Side-chain changes in a nanobody modelled against a Treponema hydrolase

The target was L-2-amino-thiazoline-4-carboxylic acid hydrolase from an unclassified Treponema, with the sequence: MANIVNVPSIKEEKIDLARMCIEHRATWMALTYEEMEKAGMDAEKITRAAVKRCGNIHGLGIKARCSDPSDVTVFNEVFLFEDGKKNFEINVTDVDKKHLNAEFHYCALVAAWQKLGLSKEKIELFCDIAMDGDRGIAESMGLKFELGDTISHGCATCKLEFRK

The starting binder was a nanobody (VHH), numbered sequentially and not by an antibody scheme: QVQLVESGGGLVQAGGSLRLSCAASGATISVLDWTWFRQAPGKEREFVAAVLLYGGPKTYLPSVKGRFTISRDNAKNTVYLQMSSLKPEDTAVYYCGGVVINKDNLADIKLYWGQGTQVTVSS

Predicted starting complex, target first:
């Protein structure tokens, strides 16, 4: 199994604080998931539903701020604003009115799960569950979402696509 | 049925001030995010200001920053836009938007828009 390489290159106090908050929510997700399993619940189904619903809320907020919600270049400007991109070290690789491709070079969620000592299989699962947030954003925007490579599978970046 | 209703528009001289209000009506609702947009005749719709659920920085169109202030009163489900130092180029129909959640069913969340209120700034 490929080793997870997840090393930040941005070192700024405000980004460190934002990442601390991202790691805190990732820790809550992991612990809540484990408690659901201990209670005999379908933790994956429940967690995916909650994360996607949070994404739907987030996506409606983005849509509300889009000057033209049918134009994916406007979606990009609102969703991946300059300072926010630093949290996950995001590079927009291609964007036009119909699609957005982005690469995430660091994931604070994965960093938290590594620190908790979770198995590689659990980190892979939790990464995919977290993408239900992006699936929820896409749903609220009326876009399709596709996930390519991920850091949790040992790839250099996470590759995300939103398209009409 | 949820409705957003703007008020406070009108005719004002350049350099003057107006305060727009937008109230959300409906049973058992909260508004998460508020936005203001405007549209002048023959122009595309333009973002003006937003205030978010989490109370982070308010955002403004650069040309109105320092002149316009967005605020909210959660107890009244109301958003305000205080406009000062008004210019003729601020003339437009102003619309509020809101991401509204049903407190009895958190899966019931939608984006609503008001019908708009006219602001006319004469020179």

Binding was never measured, and all structures and outcomes described here were computed predictions.

The first mutant carried p.Ala50Arg, and its predicted effect on affinity was severely detrimental. In the starting design, Ala50 in the binder's CDR2 lay against target Arg65. With arginine in its place, no reliable arrangement of the complex was obtained, so new contacts could not be assigned. A long, positively charged side chain may have both crowded and repelled the target arginine. The starting design remained the current lead.

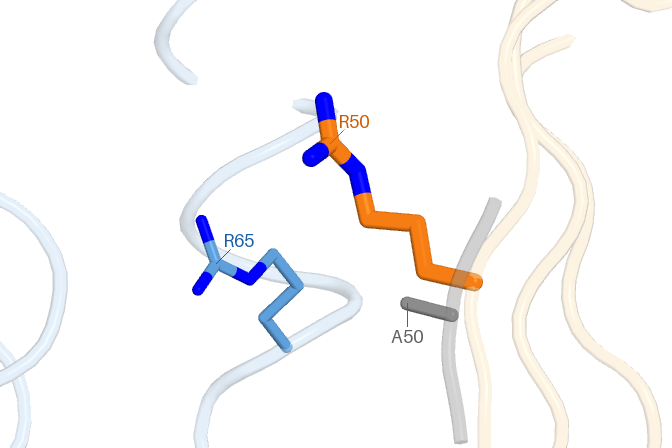
The change p.Ala50Arg beside target Arg65, with the old side chain in gray, the new one in orange and the target residue in blue. Only one of the repeated predictions is pictured each time, with dashes for its possible hydrogen bonds; a bond that most other predictions lack is treated as absent in the text.

Under p.Asp33Leu + p.Thr35Trp + p.Ile109Arg, the interface was predicted to become far weaker. In the binder's CDR1, Asp33 had grazed target Gly61, while Thr35 had rested on target Ala64 and hydrogen-bonded to its backbone. In CDR3, Ile109 had covered target Ile57 and Leu60. This mutant also could not be placed with confidence. A bulky ring in place of a small hydrogen-bonding residue, or a charge on a hydrophobic patch, could each have been disruptive, but their effects were not separable. None of the changes was kept.

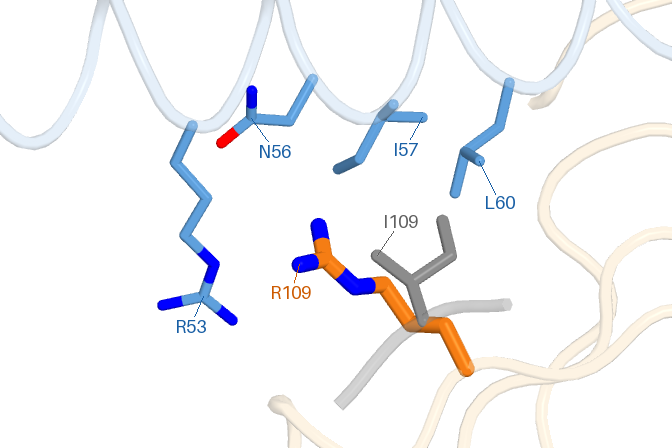
The change p.Ile109Arg with target Arg53, Asn56, Ile57 and Leu60.

For this binder, p.Ile109Val was predicted to help binding. Valine, shorter by one carbon but still branched and hydrophobic, met target Ile57 and Leu60 as isoleucine had. The contacts therefore did not explain the gain, although the smaller side chain may have let CDR3 settle more easily against the helical surface. This mutant became the current lead.

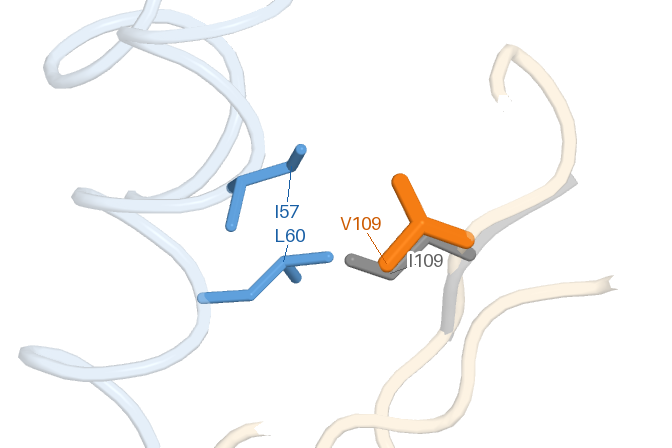
The change p.Ile109Val with target Ile57 and Leu60.

When the binder also carried p.Pro57Arg, its affinity was expected to rise. Pro57 in CDR2 had made no persistent contact with the target, whereas the arginine reached Phe81 in a target loop. Arginine can lay its aliphatic stem or flat guanidinium group against an aromatic ring, and this added reach probably accounted for the improvement. The change was carried forward.

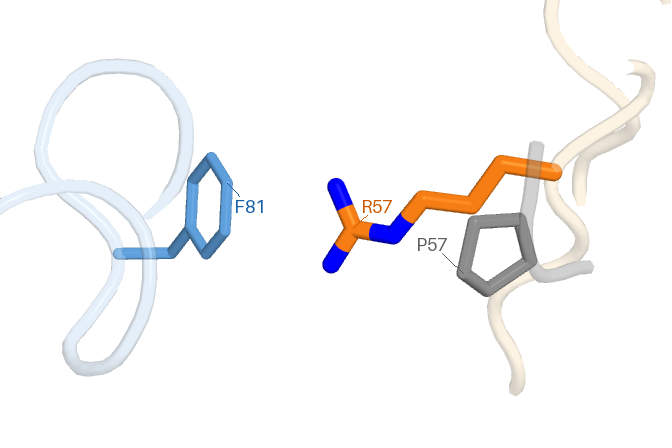
The change p.Pro57Arg with target Phe81.

The combination p.Leu53Phe + p.Tyr54Phe + p.Asn105Asp was tried next, and modelled binding rose. In the binder's CDR2, Leu53 had lacked a stable partner and Tyr54 had only brushed target Cys54. Afterwards, binder Phe53 lay on target Ile57 and binder Phe54 on target His58, setting aromatic rings against an aliphatic side chain and an imidazole. Position 105 in CDR3 had no lasting contact before or after, and binder framework Arg45 lost its hydrogen bond to the backbone of target Cys66. The new packing may have outweighed that loss, though this mutant alone could not apportion the credit. All three changes entered the current lead.

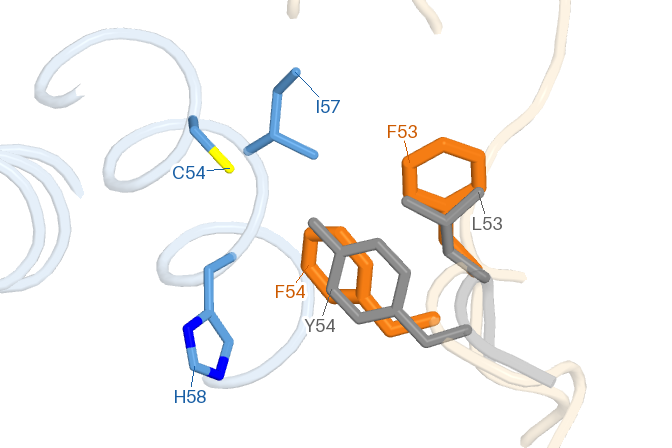
The changes p.Leu53Phe + p.Tyr54Phe with target Cys54, Ile57 and His58.

No appreciable effect on affinity was expected from p.Phe54Ile. The isoleucine gave up the contact that binder Phe54 had made with target His58, and binder Arg57 came close to the similarly charged target Arg65. That this was tolerated suggested that the ring at position 54 contributed little. The current lead kept Phe54.

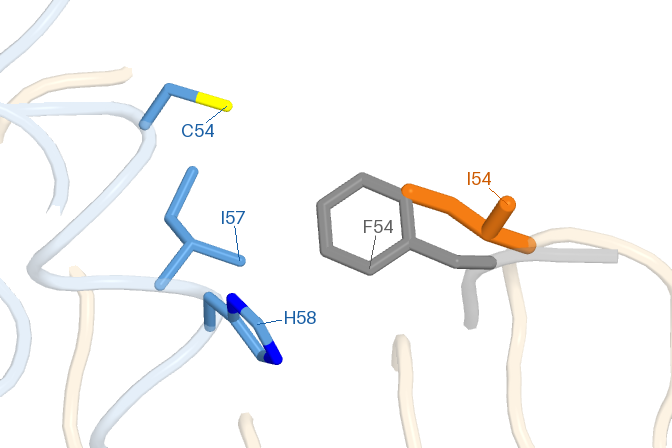
The change p.Phe54Ile with target Cys54, Ile57 and His58.

Under p.Leu52Met + p.Phe53Asp + p.Ile101Val, the computed interface became weaker. Methionine preserved the contact of CDR2 position 52 with target Arg65, but aspartate did not replace the packing of binder Phe53 on target Ile57. In CDR3, valine lost the marginal contact of Ile101 with that same residue. Binder Leu32, Asp33 and Phe37 also parted from target Ile57, Gly61 and Arg65, respectively. A carboxylate is a poor partner for isoleucine, which made position 53 a plausible but unproven source of the decline. The mutant was set aside.

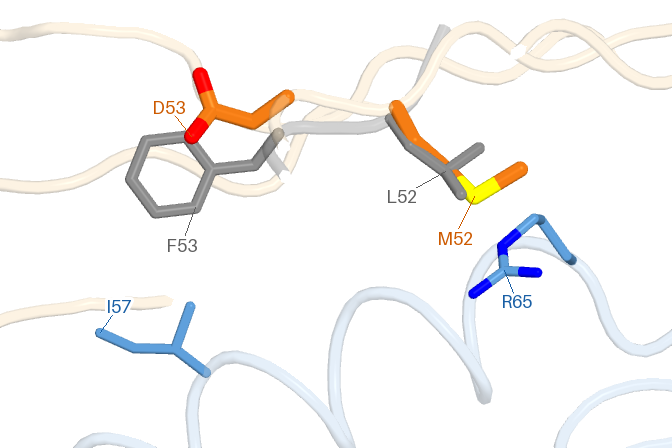
The changes p.Leu52Met + p.Phe53Asp with target Ile57 and Arg65.

For this binder, p.Thr35Ala + p.Leu52Trp + p.Ala107Trp was predicted to hinder binding greatly. Binder Ala35 still touched target Ala64, but the hydrogen bond was gone along with the hydroxyl. Binder Trp52 extended beyond target Arg65 to Ile62 and Val78, and Trp107 in CDR3 leaned on target Arg53, which alanine had scarcely reached. Broader contact thus did not make a better design. The lost hydrogen bond, the bulk of the tryptophans or both may have been responsible, and the current lead was unchanged.

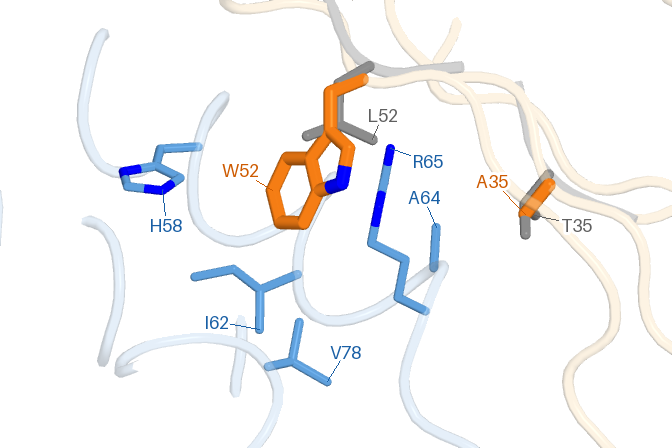
The changes p.Thr35Ala + p.Leu52Trp with target His58, Ile62, Ala64, Arg65 and Val78.

With the binder carrying p.Asp33Ile, affinity was expected to fall. In the current lead, Asp33 of CDR1 sat against target Gly61, where the absence of a side chain exposes the helix backbone. Isoleucine only skimmed that glycine, and binder Phe54 lost contact with target His58. A branched, nonpolar residue apparently fitted this site less well than the compact aspartate, which was retained.

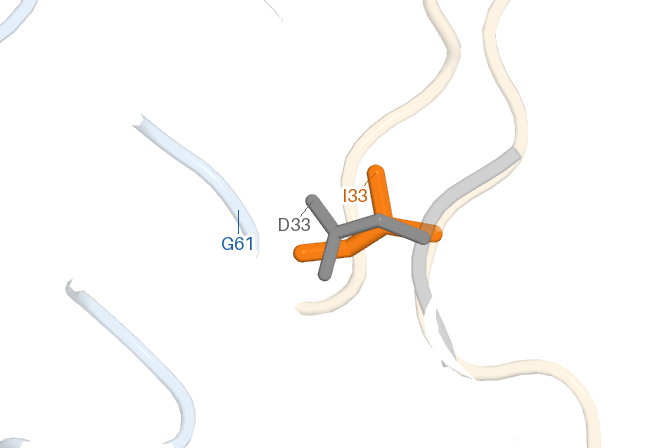
The change p.Asp33Ile with target Gly61.

When p.Leu111Tyr was tried, modelled binding dropped sharply. Leu111 in the binder's CDR3 had lain across target Lys63 and Ala64, whereas tyrosine touched only Ala64. The hydrogen bond from binder Thr35 to the backbone of that alanine also disappeared. The larger, rigid ring may have shifted the binder on the helix and so disturbed a neighbouring interaction. The change was discarded.

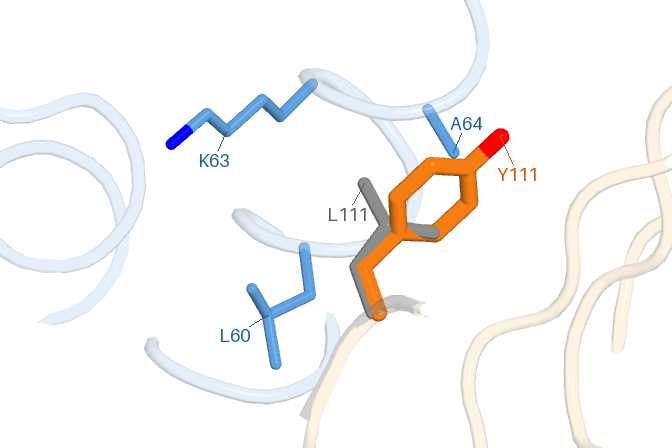
The change p.Leu111Tyr with target Leu60, Lys63 and Ala64.

The predicted effect of p.Ala50Gly on affinity was negligible. Removing the methyl group ended the contact between this CDR2 position and target Arg65, while binder Asp33 gained a salt bridge to that arginine. Either the two effects offset each other or the methyl had mattered little. Together with the arginine mutant, this suggested that position 50 suited small residues. Ala50 stayed in the current lead.

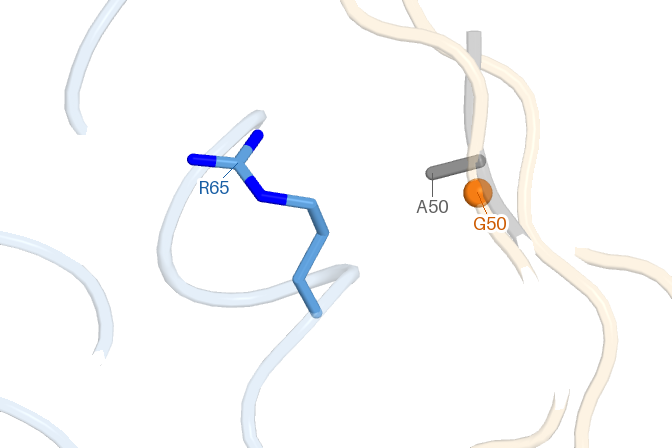
The change p.Ala50Gly with target Arg65.

Under p.Phe53Leu, which restored the starting residue, the interface was predicted to become weaker. Leucine did not maintain the contact with target Ile57, and binder Arg57 drew near the positive charge of target Arg65. Binder Leu32, Asp33 and Phe37 lost the same contacts as in the mutant containing p.Phe53Asp. Because this change was made alone, it isolated a benefit of Phe53, whose ring seemed both to cover target Ile57 and to steady the surrounding interface. The phenylalanine was kept.

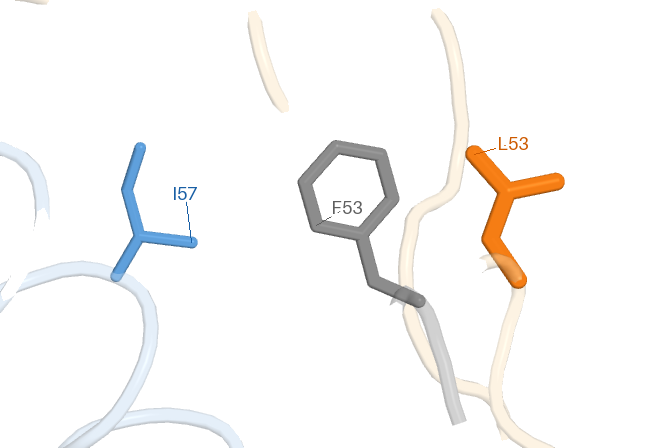
The change p.Phe53Leu with target Ile57.

For this binder, p.Asp33His hindered predicted binding. Histidine preserved the CDR1 contact with target Gly61 and added a hydrogen bond to the backbone of target Ile57, so the contacts offered no explanation for the decline. Since isoleucine had also fared worse, the small size or negative charge of aspartate may have mattered, particularly with target Arg65 nearby. The current lead again kept Asp33.

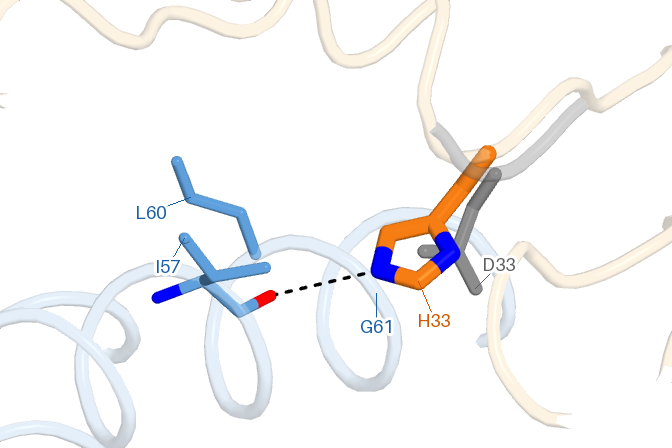
The change p.Asp33His with target Ile57, Leu60 and Gly61.

When the binder carried p.Leu52Glu, its affinity was expected to rise. Leu52 in CDR2 had offered target Arg65 only a nonpolar surface, whereas glutamate kept the packing and added a salt bridge. This charge pairing probably outweighed the accompanying loss of contact between framework Phe37 and target Arg65, and the approach of binder Arg57 to the same positive side chain. The mutant became the current lead.

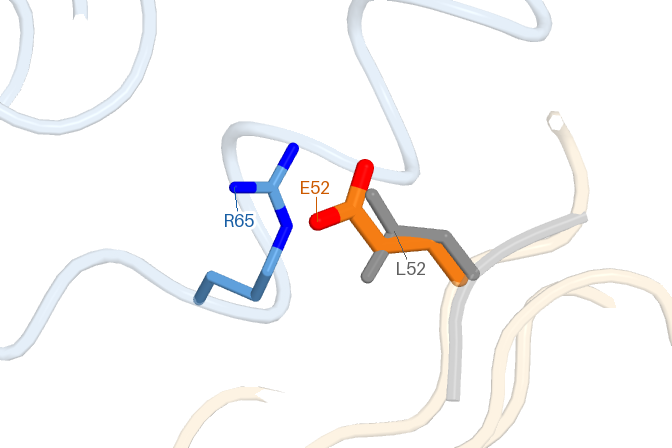
The change p.Leu52Glu with target Arg65.

The change p.Thr35Ser was then tried, and modelled binding held about steady. Serine kept the hydrogen bond from CDR1 to the backbone of target Ala64 but lost threonine's packing against that residue, while binder Phe37 regained contact with target Arg65. The hydroxyl therefore appeared to matter more than the methyl group. With no clear gain, Thr35 was retained.

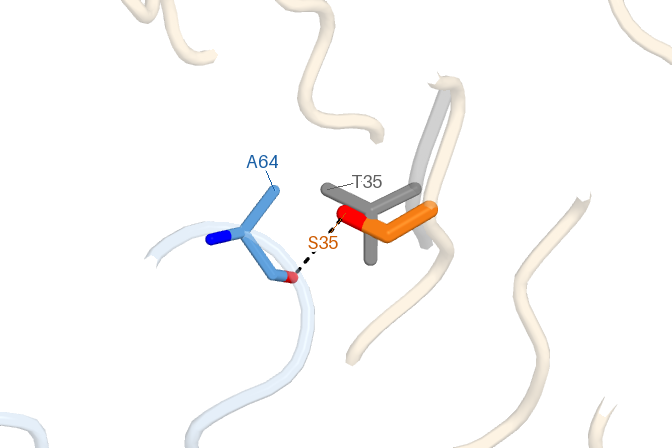
The change p.Thr35Ser with target Ala64.

The computed effect of p.Leu111Arg on affinity was strongly detrimental. Arginine kept leucine's contacts with target Lys63 and Ala64 and also reached target Leu60, but it placed a positive charge beside the lysine. Binder Thr35 lost its hydrogen bond and binder Phe53 left target Ile57, and a new salt bridge from binder Asp33 to target Arg65 did not compensate. Repulsion may have contributed, although the similar outcome with uncharged tyrosine pointed to excess size as a shared cause. The change was not adopted.

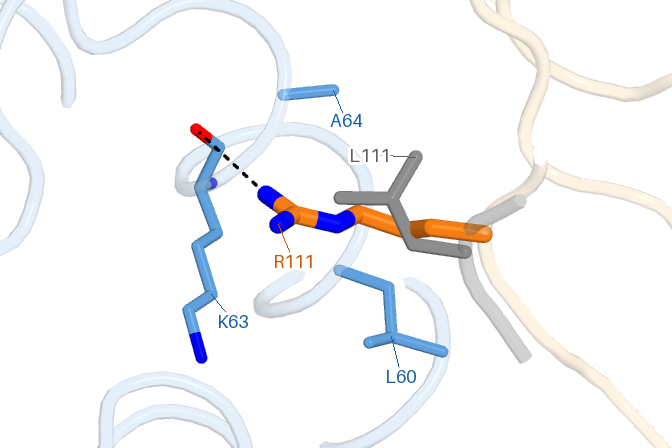
The change p.Leu111Arg with target Leu60, Lys63 and Ala64.

Under p.Leu111Val, the modelled interface became weaker. The shorter side chain touched target Leu60 instead of Lys63 and Ala64. Binder Phe53 again separated from target Ile57, and binder Asp33 again paired with target Arg65. The hydrogen bond from binder Thr35 survived, which may explain why the penalty was milder than with tyrosine or arginine. Hydrophobicity alone seemed insufficient without leucine's length and shape, and Leu111 was kept.

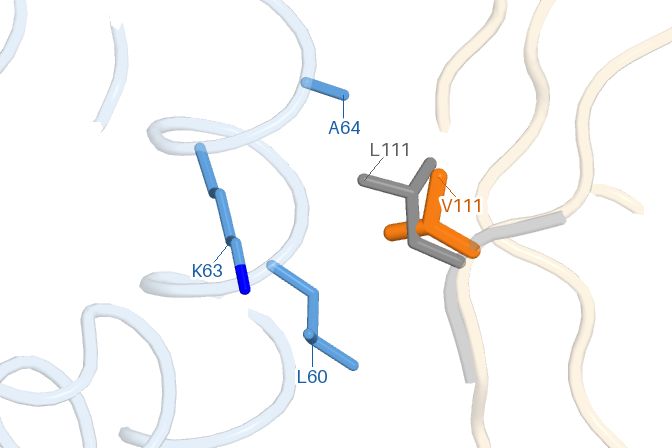
The change p.Leu111Val with target Leu60, Lys63 and Ala64.

The best design overall carried p.Leu52Glu + p.Leu53Phe + p.Tyr54Phe + p.Pro57Arg + p.Asn105Asp + p.Ile109Val. Its interface was modelled with confidence, and it was predicted to bind far better than the starting design.

Its sequence was: QVQLVESGGGLVQAGGSLRLSCAASGATISVLDWTWFRQAPGKEREFVAAVEFFGGRKTYLPSVKGRFTISRDNAKNTVYLQMSSLKPEDTAVYYCGGVVINKDDLADVKLYWGQGTQVTVSS

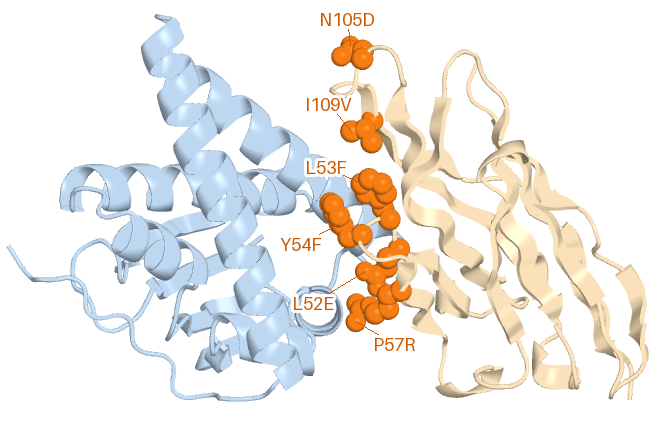
The whole final complex, with the target in pale blue, the binder in pale orange and the side chains that differ from the start as orange spheres.

Taken together, the predictions favored a binder that covered the target's helical surface with closely fitting hydrophobic side chains. Target Ile57 and Leu60 were best served by phenylalanine at binder position 53 and valine at 109, alongside binder Leu32 and Val99. Around target Lys63 and Ala64, the preference was for leucine at binder position 111 and, apparently, a small hydroxyl-bearing residue at 35 to hydrogen-bond to the backbone. Target Arg65 was best met by glutamate at binder position 52 and a small residue at 50, with framework Phe47 also in contact. Aspartate was favored at binder position 33, over target Gly61, and arginine at binder position 57, within reach of target Phe81, while position 54 accepted either phenylalanine or isoleucine.

The predictions disfavored arginine at binder positions 50 and 111, where it would face positive target residues, as well as larger or smaller substitutes for Leu111, replacement of Asp33 and loss of the ring at position 53. Both combinations that introduced tryptophan while replacing Thr35 also fared very poorly. Added contact was no guarantee of stronger predicted binding, which appeared to depend more on matching the size and charge of each side chain to its part of the target.